User: The target is a DUF3617 family protein from Alphaproteobacteria.

Target sequence: MFGQLRPGTWGIRERGEDRARRVCLRSERDLVQLRHRGQSCRRIVIEDNASAATIQYSCGGSGYGRTSIRRESPDLVQLRTDGFDGGAPFSFEAEGRRVGDCR

Starting nanobody, numbered sequentially along the chain: QVQLVESGGGLVQAGGSLRLSCAASGYISNIKMMGWFRQAPGKEREGVAAMIFIGDETLYADSVKGRFTISRDKGKNTVYLQMDSLKPEDTATYYCAAVEGVPSSERYYQWGQGTQVTVSS

The two are predicted to dock like this:
Amino acid sequence: MFGQLRPGTWGIRERGEDRARRVCLRSERDLVQLRHRGQSCRRIVIEDNASAATIQYSCGGSGYGRTSIRRESPDLVQLRTDGFDGGAPFSFEAEGRRVGDCR
Amino acid sequence: QVQLVESGGGLVQAGGSLRLSCAASGYISNIKMMGWFRQAPGKEREGVAAMIFIGDETLYADSVKGRFTISRDKGKNTVYLQMDSLKPEDTATYYCAAVEGVPSSERYYQWGQGTQVTVSS
């Protein structure tokens, strides 16, 4: 799945929000670890095919997550991520759309 | 508002088992995930296990994998934490949490009052 996505800058918009956050997509962790950005976390691939991926990740004391991503096109994904961010839970859906090149 | 009631804590010897329950009541239609956290004295609160209601997916802290099992009673919005092979380091206050379906705010979650688990060596 991840190799089917165009590299570049992606806008990630959480459901219910008006604005998107921009992310330079360099590796799968940039879409997988939305609540644990920039952290080196262990990952376990539950599913990975041409149209979908499900990944669990662990950042130790900083938390844990499970992210499911469905590819609608090389430029468009729908994702859901659930888990713990430190001492707090998170659960949300988001849309990722490629908007340009990374600088 | 969602109310959460934990039960099942207690004192147990190392190697023993306990089963925690968390029942959700009130306005429960938007609950997307329920999970267990724990906090030992002098330590930060940490996530232990979660039940993601879509698909009944589970998530565990590394320190409890293989020993703890989270499960759900569908139709009651109740989750259980089966704790086996308990160790003294599992001693903590265990809190239940529920997350409602608001995508961008972690403030749309509720906590129970906690239940004490004490594992003696």
């Amino acid at each position: 799945m991840f190799g089917q996505l165009r590299p570049g800058t992606w806008g990630i918009r959480e459901r219910g929000e008006d604005r998107a956050r921009r992310v330079c997509l360099r590796s799968e962790r940039d879409l997988v670890q939305l609540r644990h950005r920039g952290q080196s976390c262990r990952r376990i691939v539950i599913e990975d095919n041409a149209s979908a991926a499900t990944i669990q990740y662990s950042c130790g004391g900083s938390g844990y997550g499970r992210t499911s991503i469905r590819r609608e096109s090389p430029d468009l994904v729908q994702l859901r991520t659930d888990g713990f961010d430190g001492g707090a839970p998170f659960s949300f859906e988001a849309e990722g759309r490629r908007v340009g090149d990374c600088r | 508002q969602v109310q959460l009631v934990e039960s099942g804590g207690g004192l147990v010897q190392a190697g023993g088992s306990l089963r925690l329950s968390c029942a959700a009541s009130g306005y429960i239609s938007n609950i997307k995930m329920m999970g267990w956290f724990r906090q030992a004295p002098g330590k930060e609160r940490e996530g232990v296990a979660a039940m993601i209601f879509i698909g009944d997916e589970t998530l565990y802290a590394d320190s409890v994998k293989g020993r703890f099992t989270i499960s759900r009673d569908k139709g009651k919005n109740t989750v259980y934490l089966q704790m086996d092979s308990l160790k003294p380091e599992d001693t903590a206050t265990y809190y239940c949490a529920a997350v409602e379906g608001v995508p961008s705010s972690e403030r749309y979650y509720q906590w129970g009052q906690g239940t004490q688990v004490t594992v003696s060596s």

Structures and binding effects here are computed rather than measured, and may be mistaken.

The binder's L59, in CDR2, rests against the target's Q56, Y64 and G65. How would you rate L to N at position 59 for binding?

Advisor: Very harmful, most likely. The prediction no longer settles on a reliable binding arrangement. Asparagine is close to leucine in size but polar, so this patch probably needs a hydrophobic partner. The starting design remains the parent.

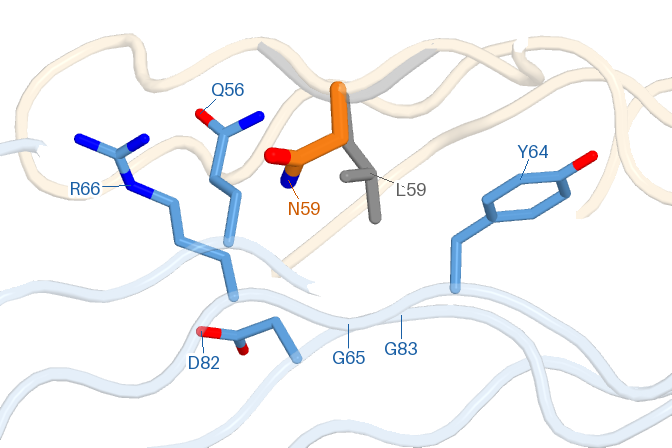
L to N at position 59, overlaid on the parent's pose near Q56, Y64 and G65, with the old side chain gray, the new one orange and target residues blue. Throughout, dashed lines are the polar contacts of just the one model drawn; the discussion ignores those that don't recur across predictions.

User: A50, in CDR2, lies against the target's F84. With A to N at position 50, does the binder become less sticky?

Advisor: Yes, it is predicted to be far less sticky, and no dependable pose emerges. A larger, polar amide probably fits poorly where a methyl group meets the aromatic ring. The parent stays.

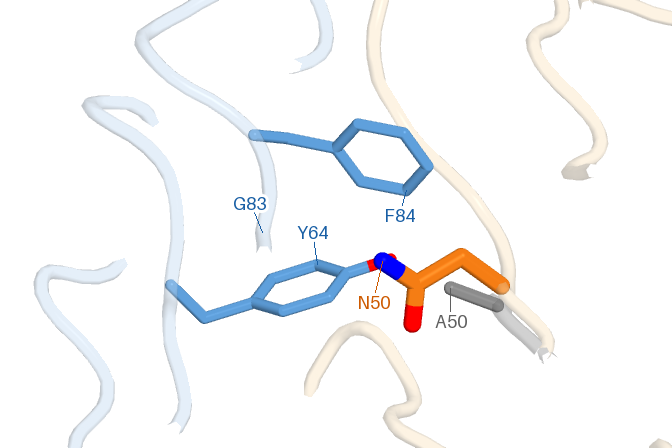
A to N at position 50, with the target's Y64, G83 and F84.

User: Y109, in CDR3, sits against the target's P89. Gain, loss or no change from Y to V at position 109?

Advisor: A predicted gain. Valine still touches P89, so the contacts alone don't explain it, though a compact hydrophobic group may fit beside the proline more easily. This variant becomes the parent.

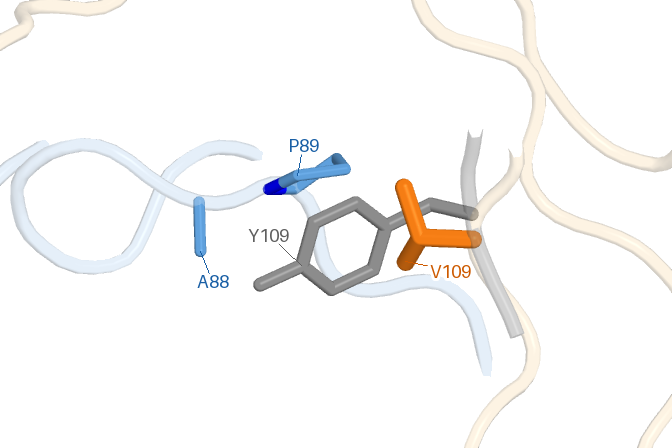
Y to V at position 109, beside the target's A88 and P89.

User: A97, in CDR3, only grazes the target's P89. What does A to L at position 97 do to binding?

Advisor: It weakens predicted binding greatly. Leucine reaches the target's F84 and P89, and the binder's G47 backbone gains a hydrogen bond to Y64. However, the binder's framework residue F37 loses its hold on F84, G87 and A88. The added bulk seems to displace existing packing, so A97 is kept.

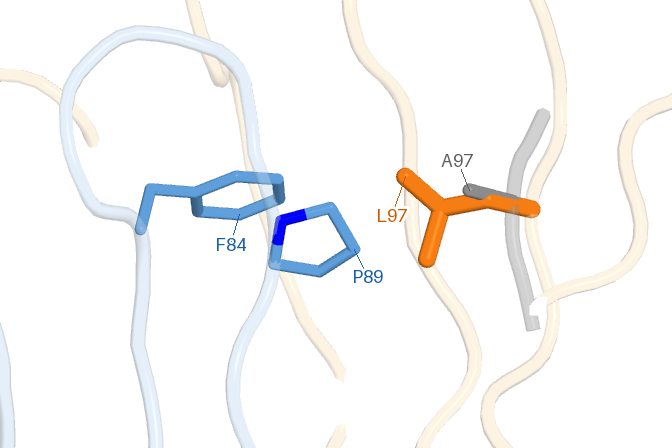
A to L at position 97, with the target's F84 and P89.

User: In the current parent, L59 contacts the target's Q56, G65 and R66. True or false: L to I at position 59 strengthens binding.

Advisor: False; predicted binding is essentially unchanged. Isoleucine retains only the R66 contact, yet is tolerated where asparagine is not. Hydrophobic character therefore seems to matter more here than exact shape. The parent keeps leucine.

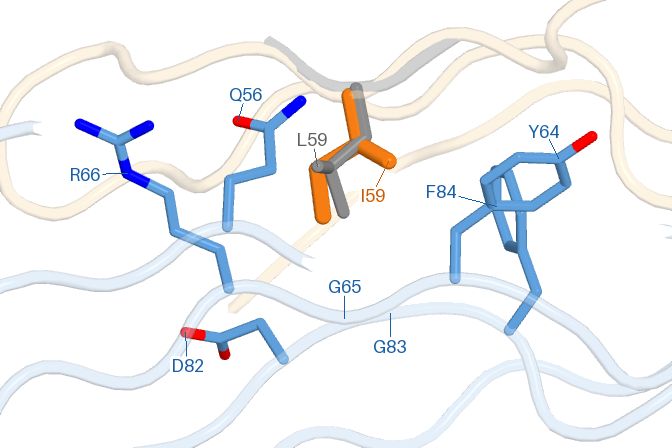
L to I at position 59, near the target's Q56, Y64, G65 and R66.

User: S104, in CDR3, just brushes the target's G16. Would you expect S to K at position 104 to destabilise the complex?

Advisor: No, its stability likely stays the same. Lysine also only brushes G16, while the binder's M33 picks up a contact with S91. Position 104 is probably too peripheral for the added charge to matter. The parent is unchanged.

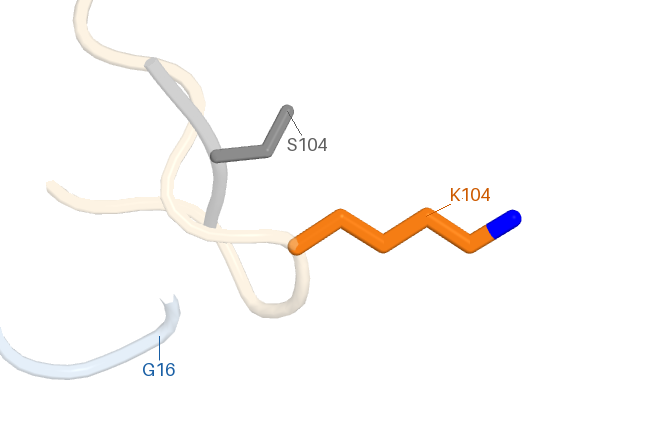
S to K at position 104, near the target's G16.

User: In CDR2, I52 touches the target's R66 and D82, while E57 lies along R66 and forms a salt bridge with it. Rate I to N at position 52 together with E to W at position 57.

Advisor: Neutral, most likely. N52 hydrogen-bonds to D82, and W57 lies against R66 and D82, with the salt bridge gone. Elsewhere, the binder's R107 gains a hydrogen bond to the target's S91 backbone, and L59 loses contact with G65. Gains and losses may cancel, but the two replacements cannot be judged separately. Neither is carried forward.

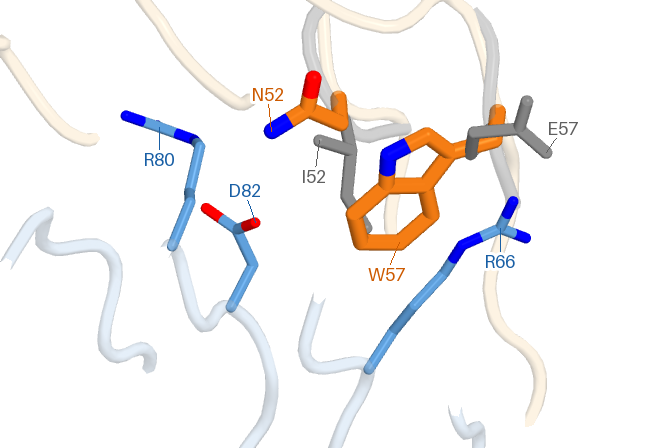
I to N at position 52 and E to W at position 57, with the target's R66, R80 and D82.

User: K32, in CDR1, skims the target's S91 and E93, and S105, in CDR3, skims G16 and E17. With K to E at position 32 and S to D at position 105, is the binder less sticky?

Advisor: Yes, much less sticky in the prediction. That is despite E32 forming a salt bridge with R80 and a hydrogen bond to S91, and D105 settling against G16. The binder's M33 also reaches F84, and its R107 bonds to the S91 backbone, but its K65 comes near the target's like-charged R42. That repulsion, or placing acids near the target's E17 and E93, might contribute, though neither replacement can be singled out. The parent stays.

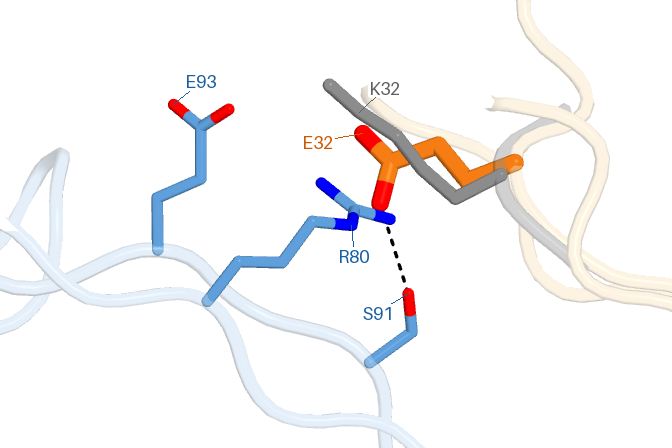
K to E at position 32, with the target's R80, S91 and E93.

User: K32 has those light contacts with the target's S91 and E93, and E57 pairs with R66. Gain, loss or no change from K to L at position 32 plus E to L at position 57?

Advisor: A predicted loss. L32 only grazes R80 and S91, and L57 touches R66 but cannot form the salt bridge. Three other binder contacts disappear: I52 with R66, I54 with R80 and L59 with G65. CDR2 may be loosening as a whole. The missing salt bridge is an incomplete explanation, since the W57 variant also lacks it and holds steady. Both replacements are dropped.

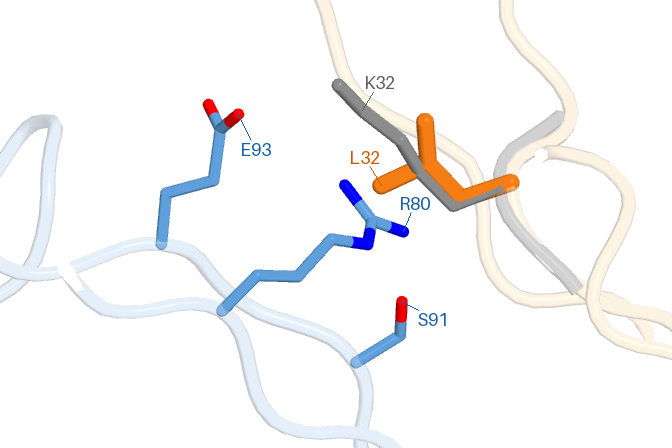
K to L at position 32, near the target's R80, S91 and E93.

User: P103, in CDR3, makes glancing contact with the target's G16. What does P to V at position 103 do to binding?

Advisor: Nothing notable; predicted binding holds steady. Valine skims R15, G16 and E17 without settling on any of them. This polar target loop probably offers a hydrophobic side chain little to grip. Proline is kept.

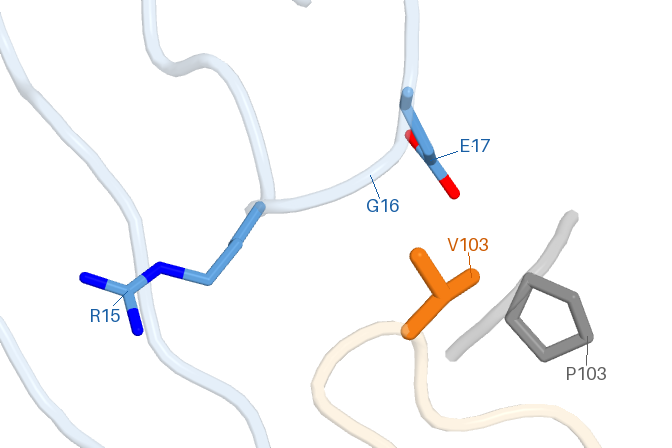
P to V at position 103, with the old binder overlaid on the new pose near the target's R15, G16 and E17.

User: V99, in CDR3, rests on the target's P89 and S91. True or false: V to I at position 99 strengthens binding.

Advisor: False; computed binding is about the same. Isoleucine keeps both contacts and adds F90. There seems to be room for the extra carbon but little to gain from it, and the parent retains valine.

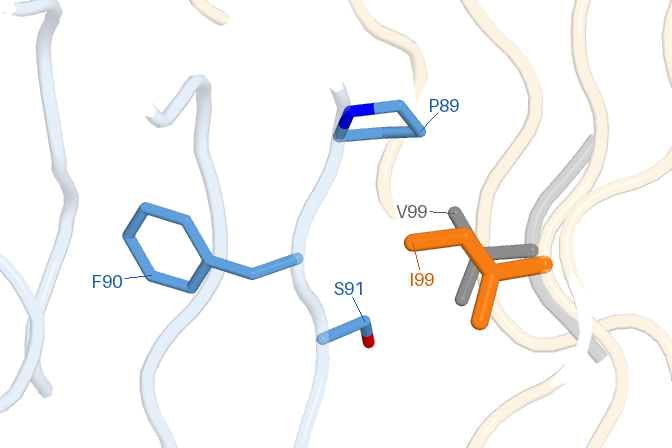
V to I at position 99, with the target's P89, F90 and S91.

User: M33, in CDR1, leans on the target's P89. Would you expect M to L at position 33 to destabilise the complex?

Advisor: No, the complex is likely stabilised. Leucine sits against S91 instead, and the binder's S105 gains a contact with E17. A shorter, less flexible hydrophobic side chain may seat better on this target strand. This variant is the new parent.

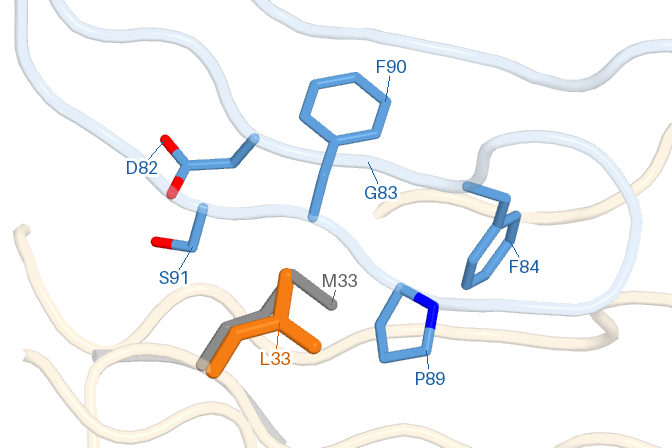
M to L at position 33, near the target's F84, P89 and S91.

User: I52 still lies against the target's R66 and D82. How do you rate I to Q at position 52?

Advisor: Harmful, most likely. Glutamine hydrogen-bonds to D82 and touches R80, but leaves R66. The binder's L33 gains contact with D82, while S105 loses E17. The hydrogen bond apparently fails to repay the lost packing. The N52 variant may tolerate a similar trade because asparagine is shorter, or because W57 accompanies it. Isoleucine stays.

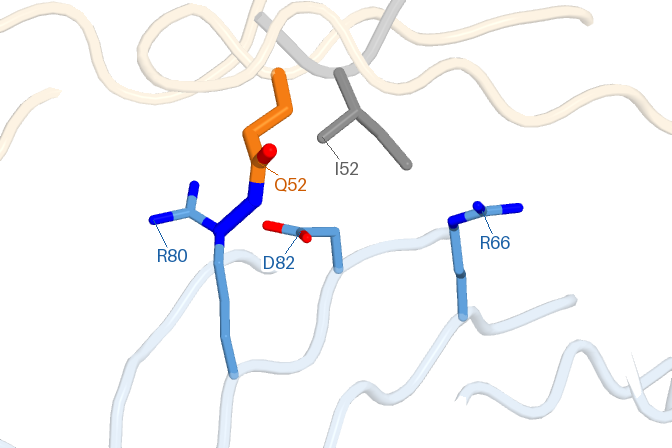
I to Q at position 52, with the target's R66, R80 and D82.

User: Take the same I52, contacting the target's R66 and D82. With I to W at position 52, does the binder become less sticky?

Advisor: Yes, it is expected to be far less sticky, with no trustworthy docked arrangement. Tryptophan is probably too bulky for the space over this strand, so hydrophobicity alone does not seem enough. The parent is retained.

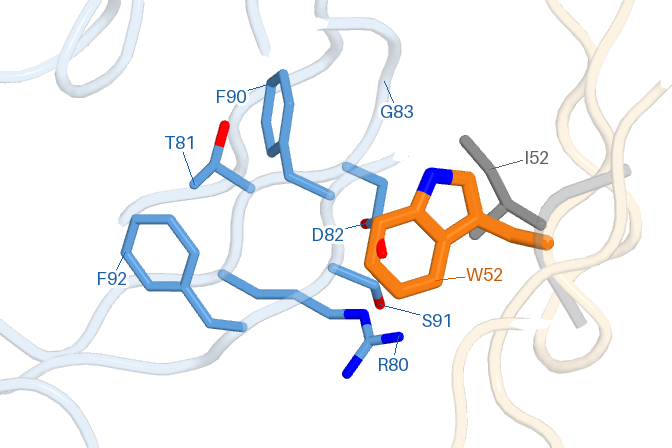
I to W at position 52, overlaid on the parent's pose near the target's R80, D82 and S91.

User: In CDR3, V102 has no lasting contact with the target, and S105 rests against the target's E17. Gain, loss or no change from V to L at position 102 with S to G at position 105?

Advisor: A predicted gain. L102 also stays clear of the target, and G105 only brushes R15 and G16, so the contacts don't account for it. Glycine's flexibility or leucine's packing within the binder might help CDR3 adopt a suitable shape, but their effects cannot be separated. Both are carried into the new parent.

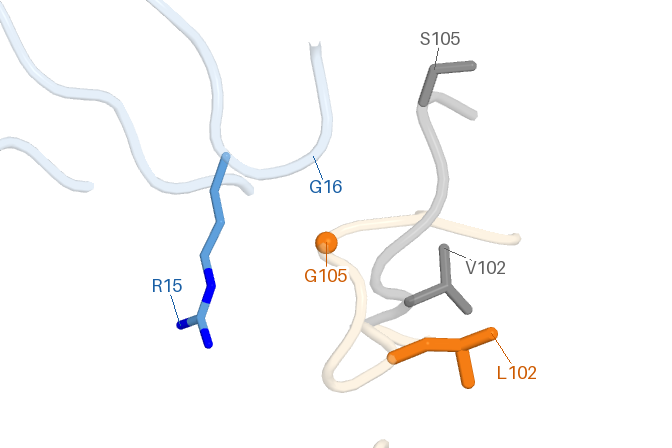
V to L at position 102 and S to G at position 105, with the old binder overlaid on the new pose near the target's R15 and G16.

User: K32 now grazes the target's R80 and S91, and Y108, in CDR3, has no consistent target contact. What do K to R at position 32 and Y to E at position 108 do to binding?

Advisor: Nothing notable, according to the prediction. R32 forms a salt bridge with E93 and a hydrogen bond to S91, but also approaches the positive R80, which may offset them. E108 stays away from the target. Neither replacement is adopted.

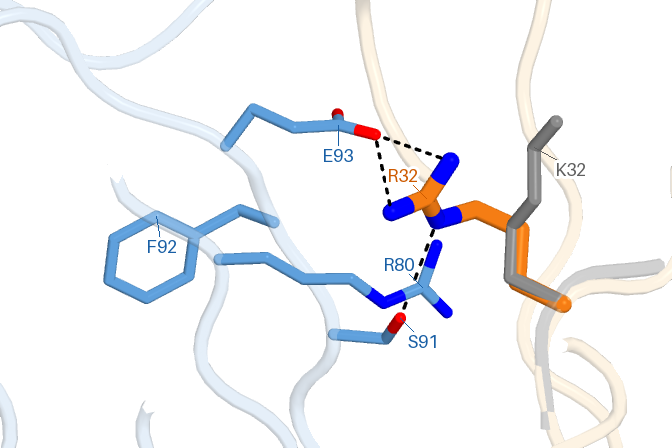
K to R at position 32, with the target's R80, S91 and E93.

User: Which design comes out best overall?

Advisor: The one combining M to L at position 33, V to L at position 102, S to G at position 105 and Y to V at position 109. It is predicted to bind far better than the starting design, with moderate confidence in the modelled interface.

Its sequence: QVQLVESGGGLVQAGGSLRLSCAASGYISNIKLMGWFRQAPGKEREGVAAMIFIGDETLYADSVKGRFTISRDKGKNTVYLQMDSLKPEDTATYYCAAVEGLPSGERYVQWGQGTQVTVSS

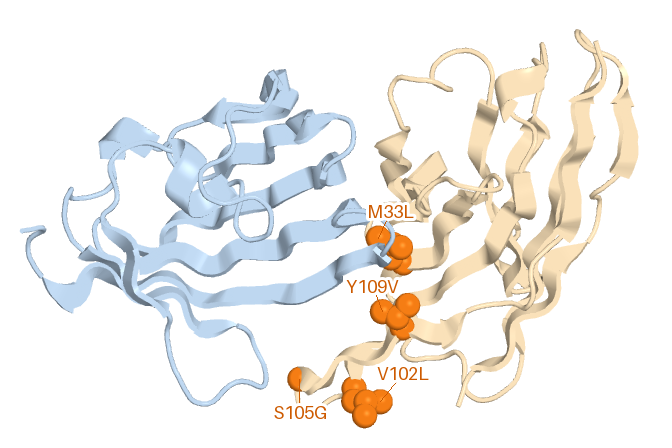
The whole final complex, with the target pale blue, the binder pale orange and side chains that differ from the start shown as orange spheres.

User: What does this target want from a binder?

Advisor: The predictions favor snug hydrophobic packing on the target's stretch from F84 to S91. The binder's F37 covers F84, G87, A88 and P89, while V99, V109 and W111 gather around P89 and R45 hydrogen-bonds to the G87 backbone. Leucine is preferred over methionine at 33, and valine over tyrosine at 109. Small alanines suit 50 and 97, where asparagine and leucine, respectively, are strongly disfavored.

On the neighboring strands, the predictions favor leucine or isoleucine at 59, and isoleucine at 52 over glutamine or tryptophan. The binder's I54 rests on R80, and A61 on Y64. Its acidic E57 and D62 pair with the target's R66 and R42, although the E57 salt bridge can be traded for other contacts.

The CDR3 tip tolerates changes at 103 and 104, and does better with L102 and G105 together. The predictions argue against combining acids at 32 and 105 or leucines at 32 and 57, and against adding bulk or hydrogen bonds at the expense of existing packing.